# Designing a minibinder against an IS3 family transposase

The target was an IS3 family transposase from Lysinibacillus.

Target sequence: MNDYVRKCLLKKVGRTRKEESLTSVRLQNKYRAIQELHAKENLPVILLCDIAGLSRAAYYKWLQRTPTVRELENKAILQDIQAIYRQVEGIYGYRRMTLNINRKYNKKLNHKRIYRLMQISGL

Starting binder sequence: QELDFFSDEGFEEFFENAKELLRENGLEEQAQRLAEVLRDTYRTSMIEAYDEADDDDDDDDFDEDDFEDIAEDYKDLFLAIARYFIRRKRRQ

This is the structural model for those sequences.
Amino acid sequence: MNDYVRKCLLKKVGRTRKEESLTSVRLQNKYRAIQELHAKENLPVILLCDIAGLSRAAYYKWLQRTPTVRELENKAILQDIQAIYRQVEGIYGYRRMTLNINRKYNKKLNHKRIYRLMQISGL
Amino acid sequence: QELDFFSDEGFEEFFENAKELLRENGLEEQAQRLAEVLRDTYRTSMIEAYDEADDDDDDDDFDEDDFEDIAEDYKDLFLAIARYFIRRKRRQ
């Protein structure tokens, strides 16, 4: 039961740098899951924080955070992806979308980034 | 897909088994809604994990173990919420 989970955690000790990066993303995603579950399932925040091992104070502080530059940039790119996708009636795959986005912003965005953003949009 | 070290199949199999637990307790509507919310949040989490990789566009610098922690968090969350729903129903 807990032995498997314990062994997995001990296995991660040797990857401190990578583990620290994933821990930051992991923490942010816990907050986002709590936010979505509270909003959509009307589950109590106190319950969700307890399950996730986070304080309610930390959660409410996270709600007041300023979005990062990368979050804001991704949001803008997503809006443009959706607009272009609508204009071409859904016939662009991620490679052609990347070419169009890069032309619009005069940038060299990675096609993997555009692919991931299209997956968020369900495209 | 090359970025798919945690296949959606493994996560979907977990969700179907966990939904059955709720169905066995008469909580089918809650099971479906909970699975939908967590699936969508999990997909976003995986995309953000790839975005947080060390800006190495040419390389999958995360292996299956690195993403396993995120998947386990969502499995734990689902099971804990399922237990909460079952306990709440039994108190009625």
């Amino acid at each position: 039961m807990n032995d498997y989970v314990r062994k997995c955690l001990l296995k991660k000790v040797g990857r401190t740098r990578k583990e620290e990066s994933l821990t930051s993303v992991r923490l942010q995603n816990k907050y986002r899951a709590i936010q979505e579950l509270h909003a959509k399932e009307n589950l109590p925040v106190i319950l969700l924080c307890d399950i996730a091992g986070l304080s309610r104070a930390a959660y409410y502080k996270w709600l007041q955070r300023t979005p990062t530059v990368r979050e804001l940039e991704n949001k803008a790119i997503l809006q443009d992806i959706q607009a272009i996708y609508r204009q071409v009636e859904g016939i662009y795959g991620y490679r052609r979308m990347t070419l169009n986005i890069n032309r619009k912003y005069n940038k060299k965005l990675n096609h993997k980034r555009i692919y991931r953003l299209m997956q968020i949009s369900g495209l | 897909q090359e970025l798919d070290f945690f296949s959606d199949e493994g996560f979907e199999e977990f969700f179907e088994n966990a939904k059955e637990l709720l169905r066995e307790n008469g909580l089918e509507e809650q099971a479906q809604r909970l699975a939908e919310v967590l699936r969508d949040t999990y997909r976003t989490s995986m995309i953000e994990a790839y975005d947080e990789a060390d800006d190495d566009d040419d390389d999958d610098d995360f292996d299956e173990d690195d993403f396993e922690d995120i998947a386990e968090d969502y499995k734990d969350l689902f099971l804990a919420i399922a237990r909460y729903f079952i306990r709440r129903k039994r108190r009625q």

Nothing here was measured: all structures and effects on binding are computational predictions.

1. The predicted outcome of I47->Q, in the binder's second helix, was no real change in binding. Isoleucine had rested against target R116 and I120. Glutamine kept both, hydrogen bonded to R116 and reached target L117. Elsewhere, binder L3 and F6 gained contacts, while binder D66 lost its salt bridge to target K18. With no net gain, the starting sequence remained the working design.

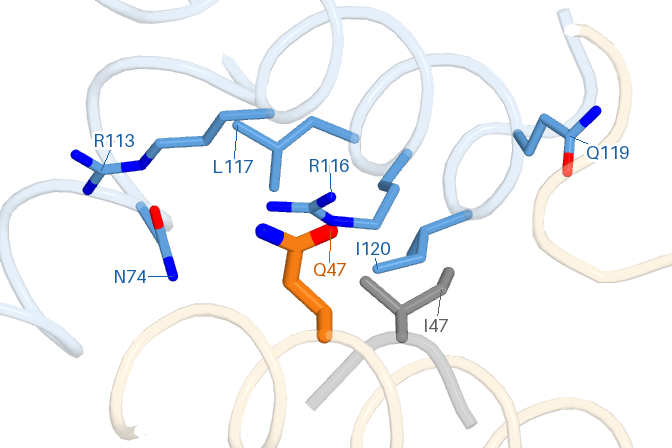
The I47->Q swap near target R116, L117 and I120, with the old side chain gray, the new one orange and target residues blue. Dashes in these pictures mark polar contacts in a single prediction; some don't hold up in repeat predictions, and the text doesn't count them.

2. Introducing F85->H in the binder's third helix was predicted to leave binding intact. Phenylalanine had lain against target L43, which the smaller, more polar histidine only grazed, and the bridge from binder D66 to target K18 again disappeared. That suggested the ring's contact contributed little. F85 stayed.

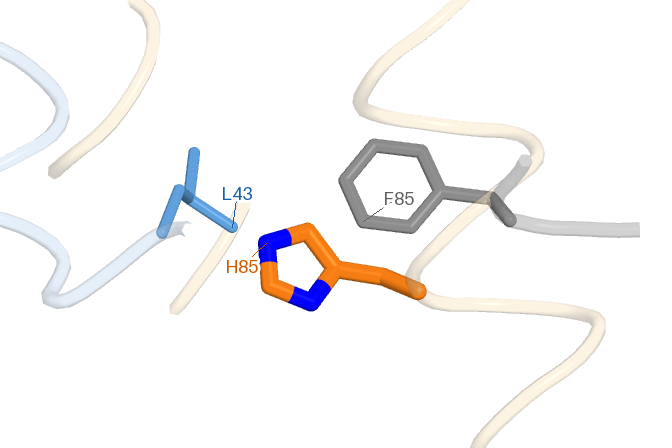
The F85->H swap beside target L43.

3. The sequence containing D73->P bound more loosely in the prediction. In the binder's third helix, aspartate had formed a salt bridge with target R26 and touched K30. The mutant could not be placed reliably, so its contacts were unknown. Proline removes both the charge and a backbone hydrogen bond donor that helices need, and either loss could have mattered. The swap was dropped.

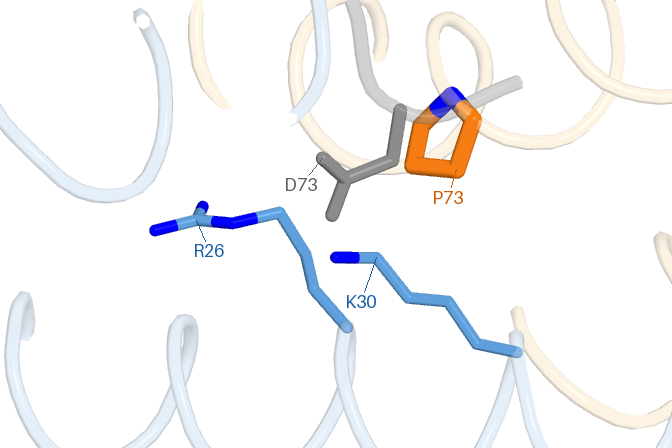
The D73->P swap with target R26 and K30.

4. Predicted binding after F62->Y, in the binder's long acidic loop, was about the same. Phenylalanine had nestled against target K18 and L22, whereas tyrosine, with its added hydroxyl, made only glancing contact. Binder F6 picked up target R116, and binder D66 lost its bridge to target K18. These changes may have offset each other, and F62 was retained.

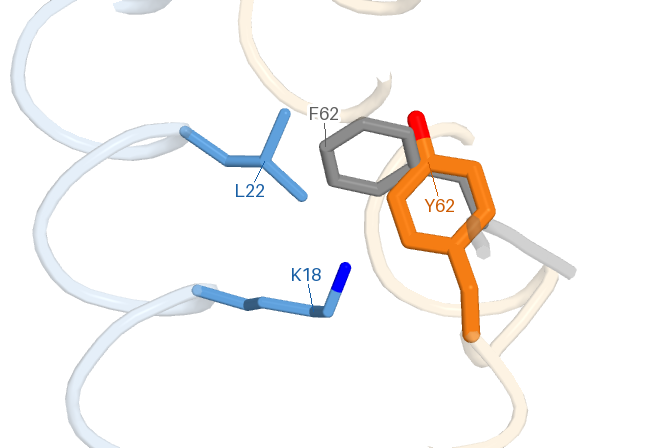
The F62->Y swap near target K18 and L22.

5. The L38->N swap resulted in a predicted loss of binding. Leucine, in the binder's second helix, had made a hydrophobic contact with target L37. No dependable arrangement emerged for the mutant. Asparagine is polar and a poorer helix former, so it plausibly suited neither the neighboring leucine nor its own helix. The working design kept L38.

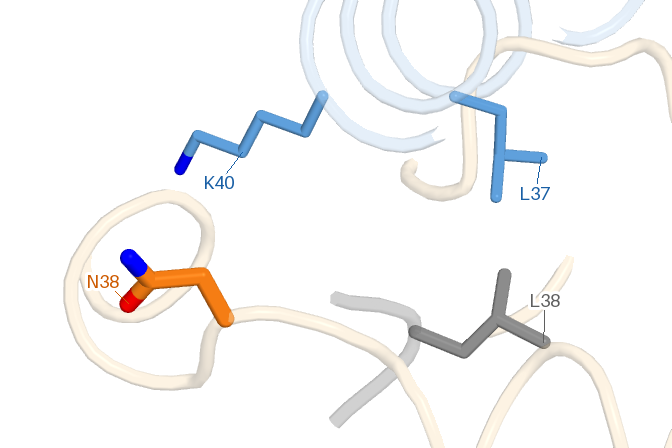
The L38->N swap near target L37 and K40, with the mutant laid onto the earlier design's pose.

6. Introducing E48->D in the binder's second helix left modelled binding essentially intact. Although shorter by a methylene group, aspartate preserved glutamate's salt bridge with target R32. Binder T41 gained contact with target E36, while binder D66 lost its bridge to target K18. Either acid seemed able to serve R32, and the swap was not adopted.

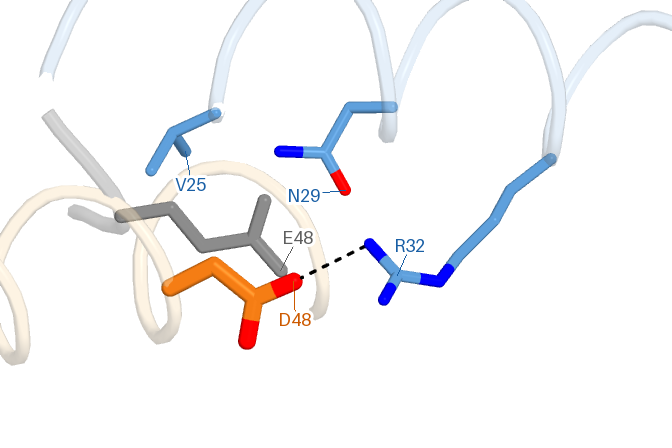
The E48->D swap with target V25, N29 and R32.

7. The mutant carrying I81->H was predicted to bind more loosely. From the binder's third helix, isoleucine had fitted against a hydrophobic cluster of target L37, L43 and L48. With histidine, the binder's position became uncertain. A flat, polar ring was probably a poor substitute for a branched hydrocarbon among these leucines, and I81 stayed.

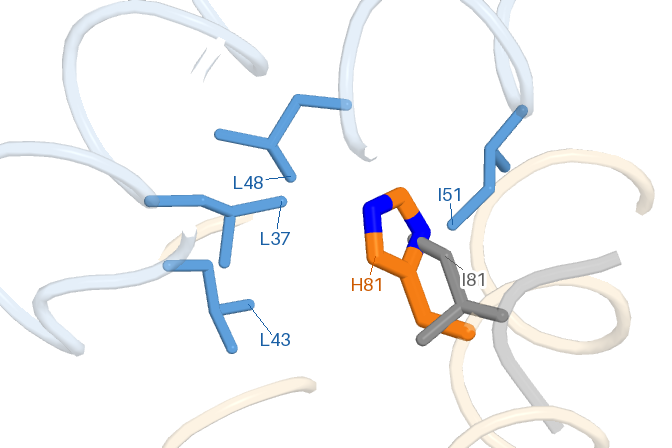
The I81->H swap among target L37, L43, L48 and I51.

8. Binding after S45->D was computed to be weaker. Serine, in the binder's second helix, had sat against target N29 and hydrogen bonded to it. The mutant yielded no trustworthy complex to inspect. A larger, charged group may have been hard to accommodate where a small hydroxyl had fitted. The swap was discarded.

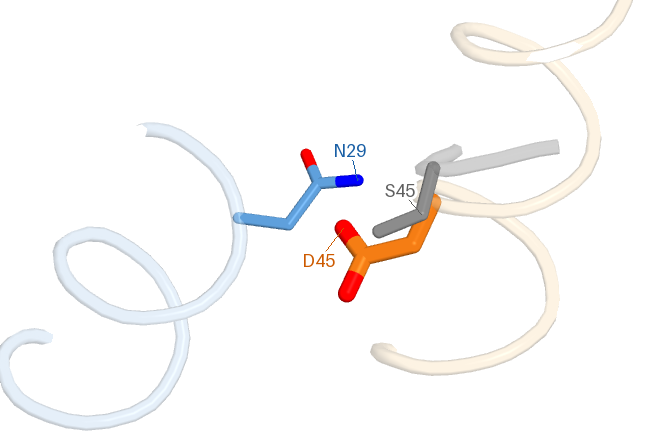
The S45->D swap beside target N29.

9. The computed outcome of R33->E, also in the binder's second helix, was no real change in binding. Arginine had formed a salt bridge with target E41 and a hydrogen bond to the backbone of target K40. Glutamate gave these up and put a like charge near E41, which would ordinarily be unfavorable. A new bridge from binder D51 to target R113 may have compensated. R33 was kept.

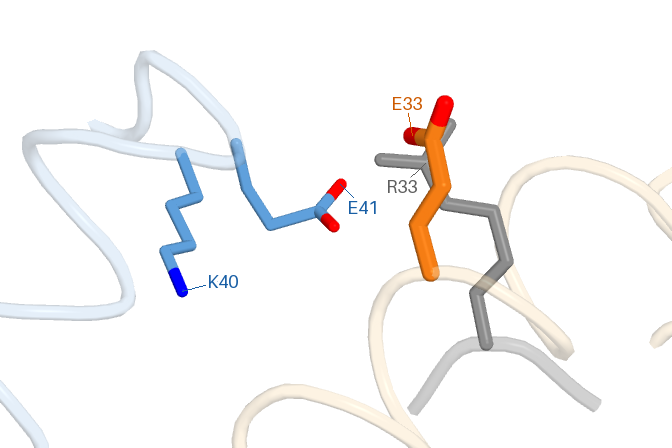
The R33->E swap near target K40 and E41.

10. Introducing D63->E in the binder's acidic loop was expected to leave binding much as it was. Aspartate had paired with target R15, but glutamate found no lasting partner, and the binder settled in a different position. The bridge to R15 therefore looked dispensable. The working design did not change.

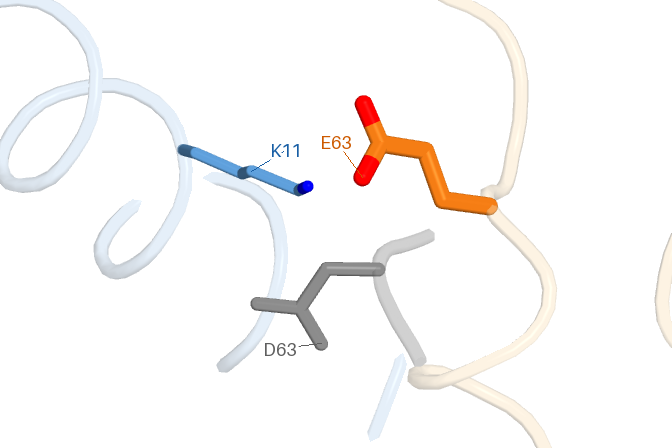
The D63->E swap near target K11, with the old binder laid onto the new pose.

11. The sequence containing D69->E was predicted to bind far more tightly. This residue in the binder's third helix formed a salt bridge with target R26 both before and after. The binder repositioned, however, bringing its M46 against target V25 and I120 and its F6 against target Q119, while its E52 left V25. Glutamate's longer reach and greater helix preference may have favored this arrangement, since the bridge alone did not explain so large a gain. This mutant became the working design.

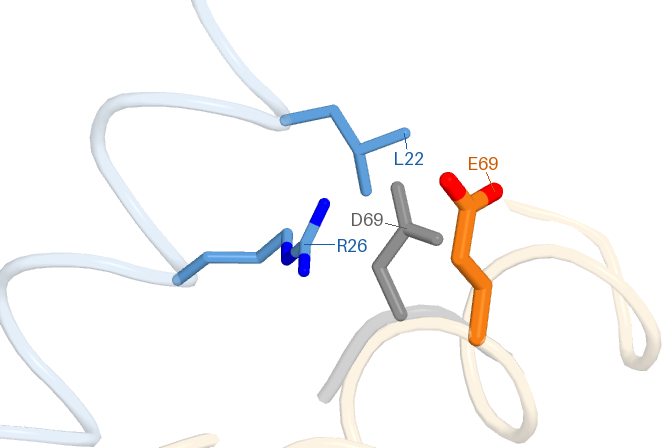
The D69->E swap near target L22 and R26, with the old binder laid onto the new pose.

12. Predicted binding after I81->M was weaker than that of the new working design. Methionine kept target L43 and L48 and reached I51, but lost isoleucine's contact with L37. Binder I47 also parted from target I120, and binder L77 from target I51. Together with the histidine mutant, this suggested that the leucine cluster preferred isoleucine's compact, branched shape as well as its hydrophobicity. I81 stayed.

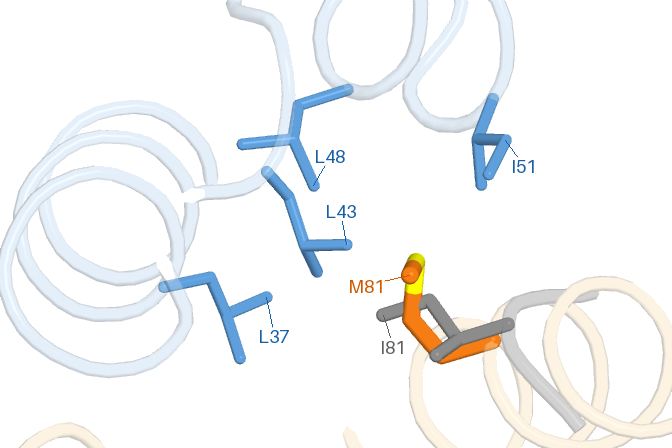
The I81->M swap among target L37, L43, L48 and I51.

13. The outcome of T41->D was a large predicted loss of binding. Threonine, in the binder's second helix, had lain against target R32, A33 and E36. The mutant had no reliable placement. Aspartate removed threonine's methyl group and would have brought a negative charge near target E36, both plausible penalties. The swap was rejected.

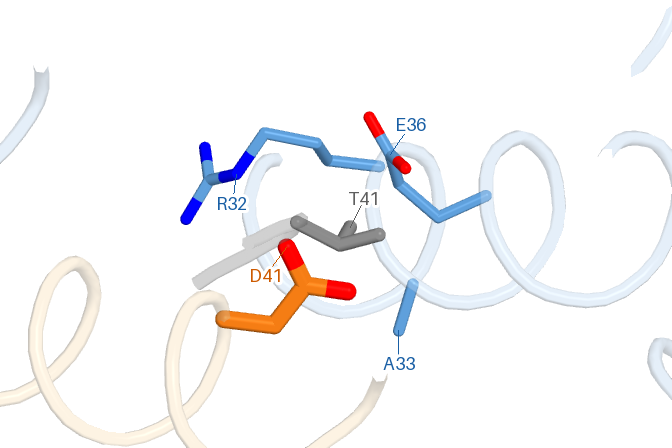
The T41->D swap with target R32, A33 and E36.

14. Introducing T41->N lowered predicted binding. Asparagine still touched target A33 and hydrogen bonded to E36, but lost R32. The binder moved, gaining some contacts while its F6, V37 and M46 lost target Q119, K40 and V25, respectively. Because this neutral side chain also fell short, though by less than aspartate, threonine's shape probably mattered alongside its lack of charge. T41 was retained.

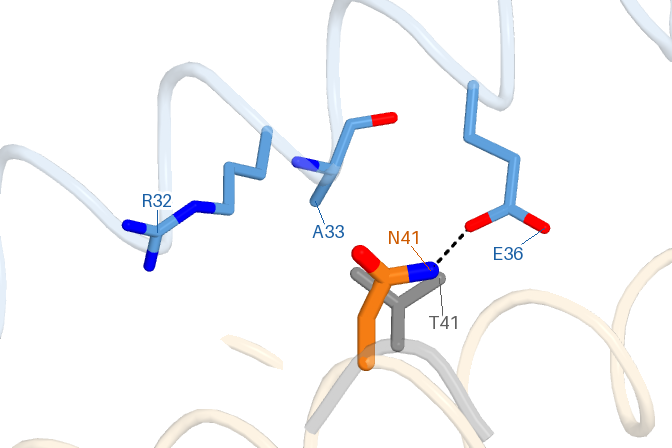
The T41->N swap with target R32, A33 and E36.

15. The mutant with Y74->M, in the binder's third helix, bound about as tightly in the model. Tyrosine had covered target N29 and A33 and hydrogen bonded to the backbone of N29. Methionine covered the same residues without that bond, and binder I70 also reached target N29. Filling the space seemed more important than the hydroxyl. The working design kept Y74.

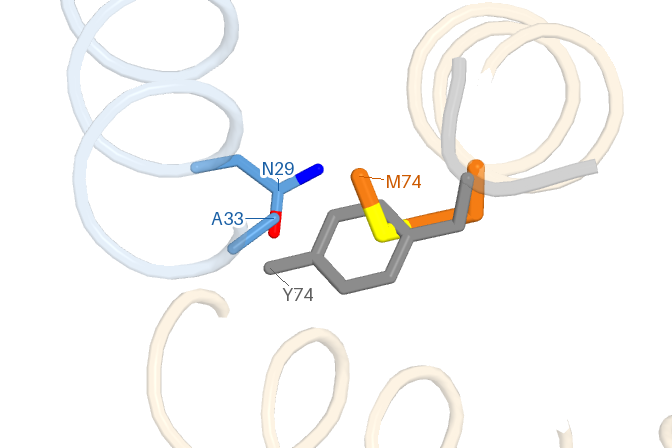
The Y74->M swap against target N29 and A33.

16. Binding after D51->I, in the loop following the binder's second helix, was predicted to be weaker. Aspartate had formed a salt bridge with target R70. Isoleucine hydrogen bonded to R70 through the backbone and touched target N74 and R113, but offered no charge. Binder F6, M46 and I47 also lost contacts. An acid appeared better suited to these arginine surroundings, and D51 stayed.

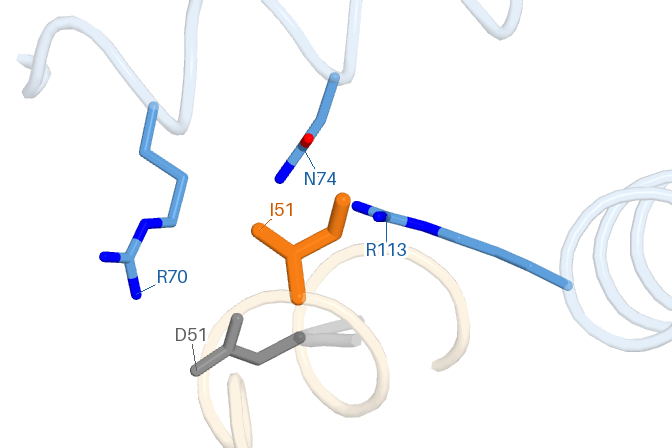
The D51->I swap near target R70, N74 and R113.

17. The predicted outcome of E12->D, in the binder's first helix, was a gain in binding. Neither acid made persistent contact with the target. Elsewhere, binder L34 met target E41 and binder S45 met target R32, while binder T41 left target A33 and binder E69 lost its bridge to target R26. These contacts did not clearly explain the gain, which was presumably indirect. The swap joined D69->E in the working design.

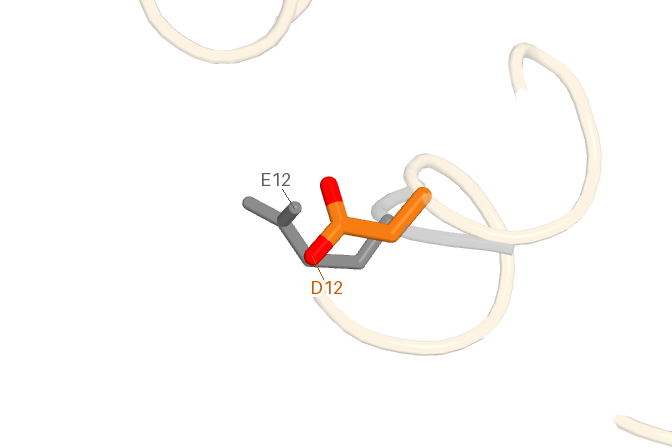
The E12->D swap, with no target residue close enough to be drawn.

18. Introducing I47->Q into this working design lowered predicted binding. Binder I47 now sat against target N74, L78, L117 and I120, with a backbone hydrogen bond to N74. Glutamine retained only L117, and contacts were both gained and lost elsewhere. The same swap had been neutral in the starting design, so the position had probably become more selective as it settled among hydrophobic residues. I47 was kept.

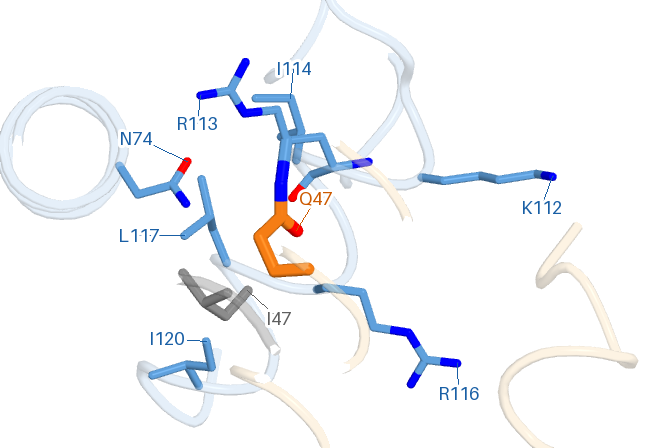
The I47->Q swap with target N74, R116, L117, I120 and their neighbors.

The best design carried E12->D and D69->E. It was predicted to bind far better than the starting sequence, and its interface was modelled with confidence.

Final binder sequence: QELDFFSDEGFDEFFENAKELLRENGLEEQAQRLAEVLRDTYRTSMIEAYDEADDDDDDDDFDEDDFEEIAEDYKDLFLAIARYFIRRKRRQ

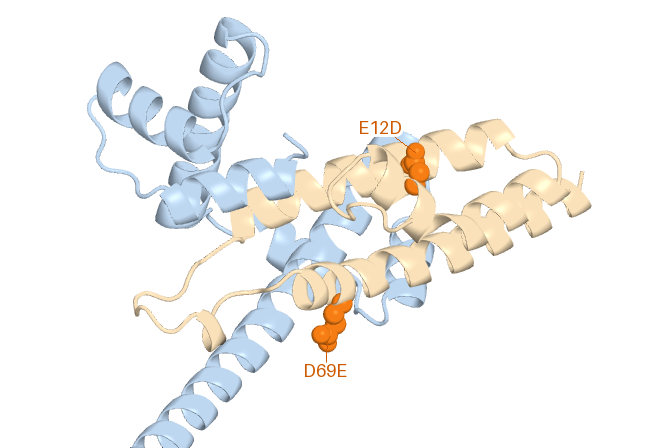
The whole final complex, with the target pale blue, the binder pale orange and the side chains that differ from the start as orange spheres.

The predictions favored branched hydrophobic side chains at two target patches: binder I81 and L38 at the cluster of target L37, L43 and L48, and binder I47 against target L78, L117 and I120. Between these patches, they favored small, uncharged binder residues, with T41 beside target R32 and E36, and S45 hydrogen bonding to target N29.

Acids suited the target's arginines, with binder D51 facing R70, D73 facing R26, and either acid at binder position 48 facing R32. Glutamate at binder position 69 and aspartate at 12 were also preferred, although neither touched the target steadily in the final model. Binder positions 33, 62, 63, 74 and 85 tolerated the swaps tried.

The predictions argued against polar replacements at binder positions 38 and 81, glutamine in the enclosed position 47, methionine at 81, aspartate or asparagine at 41, aspartate at 45, a hydrophobic replacement for D51, and proline at 73.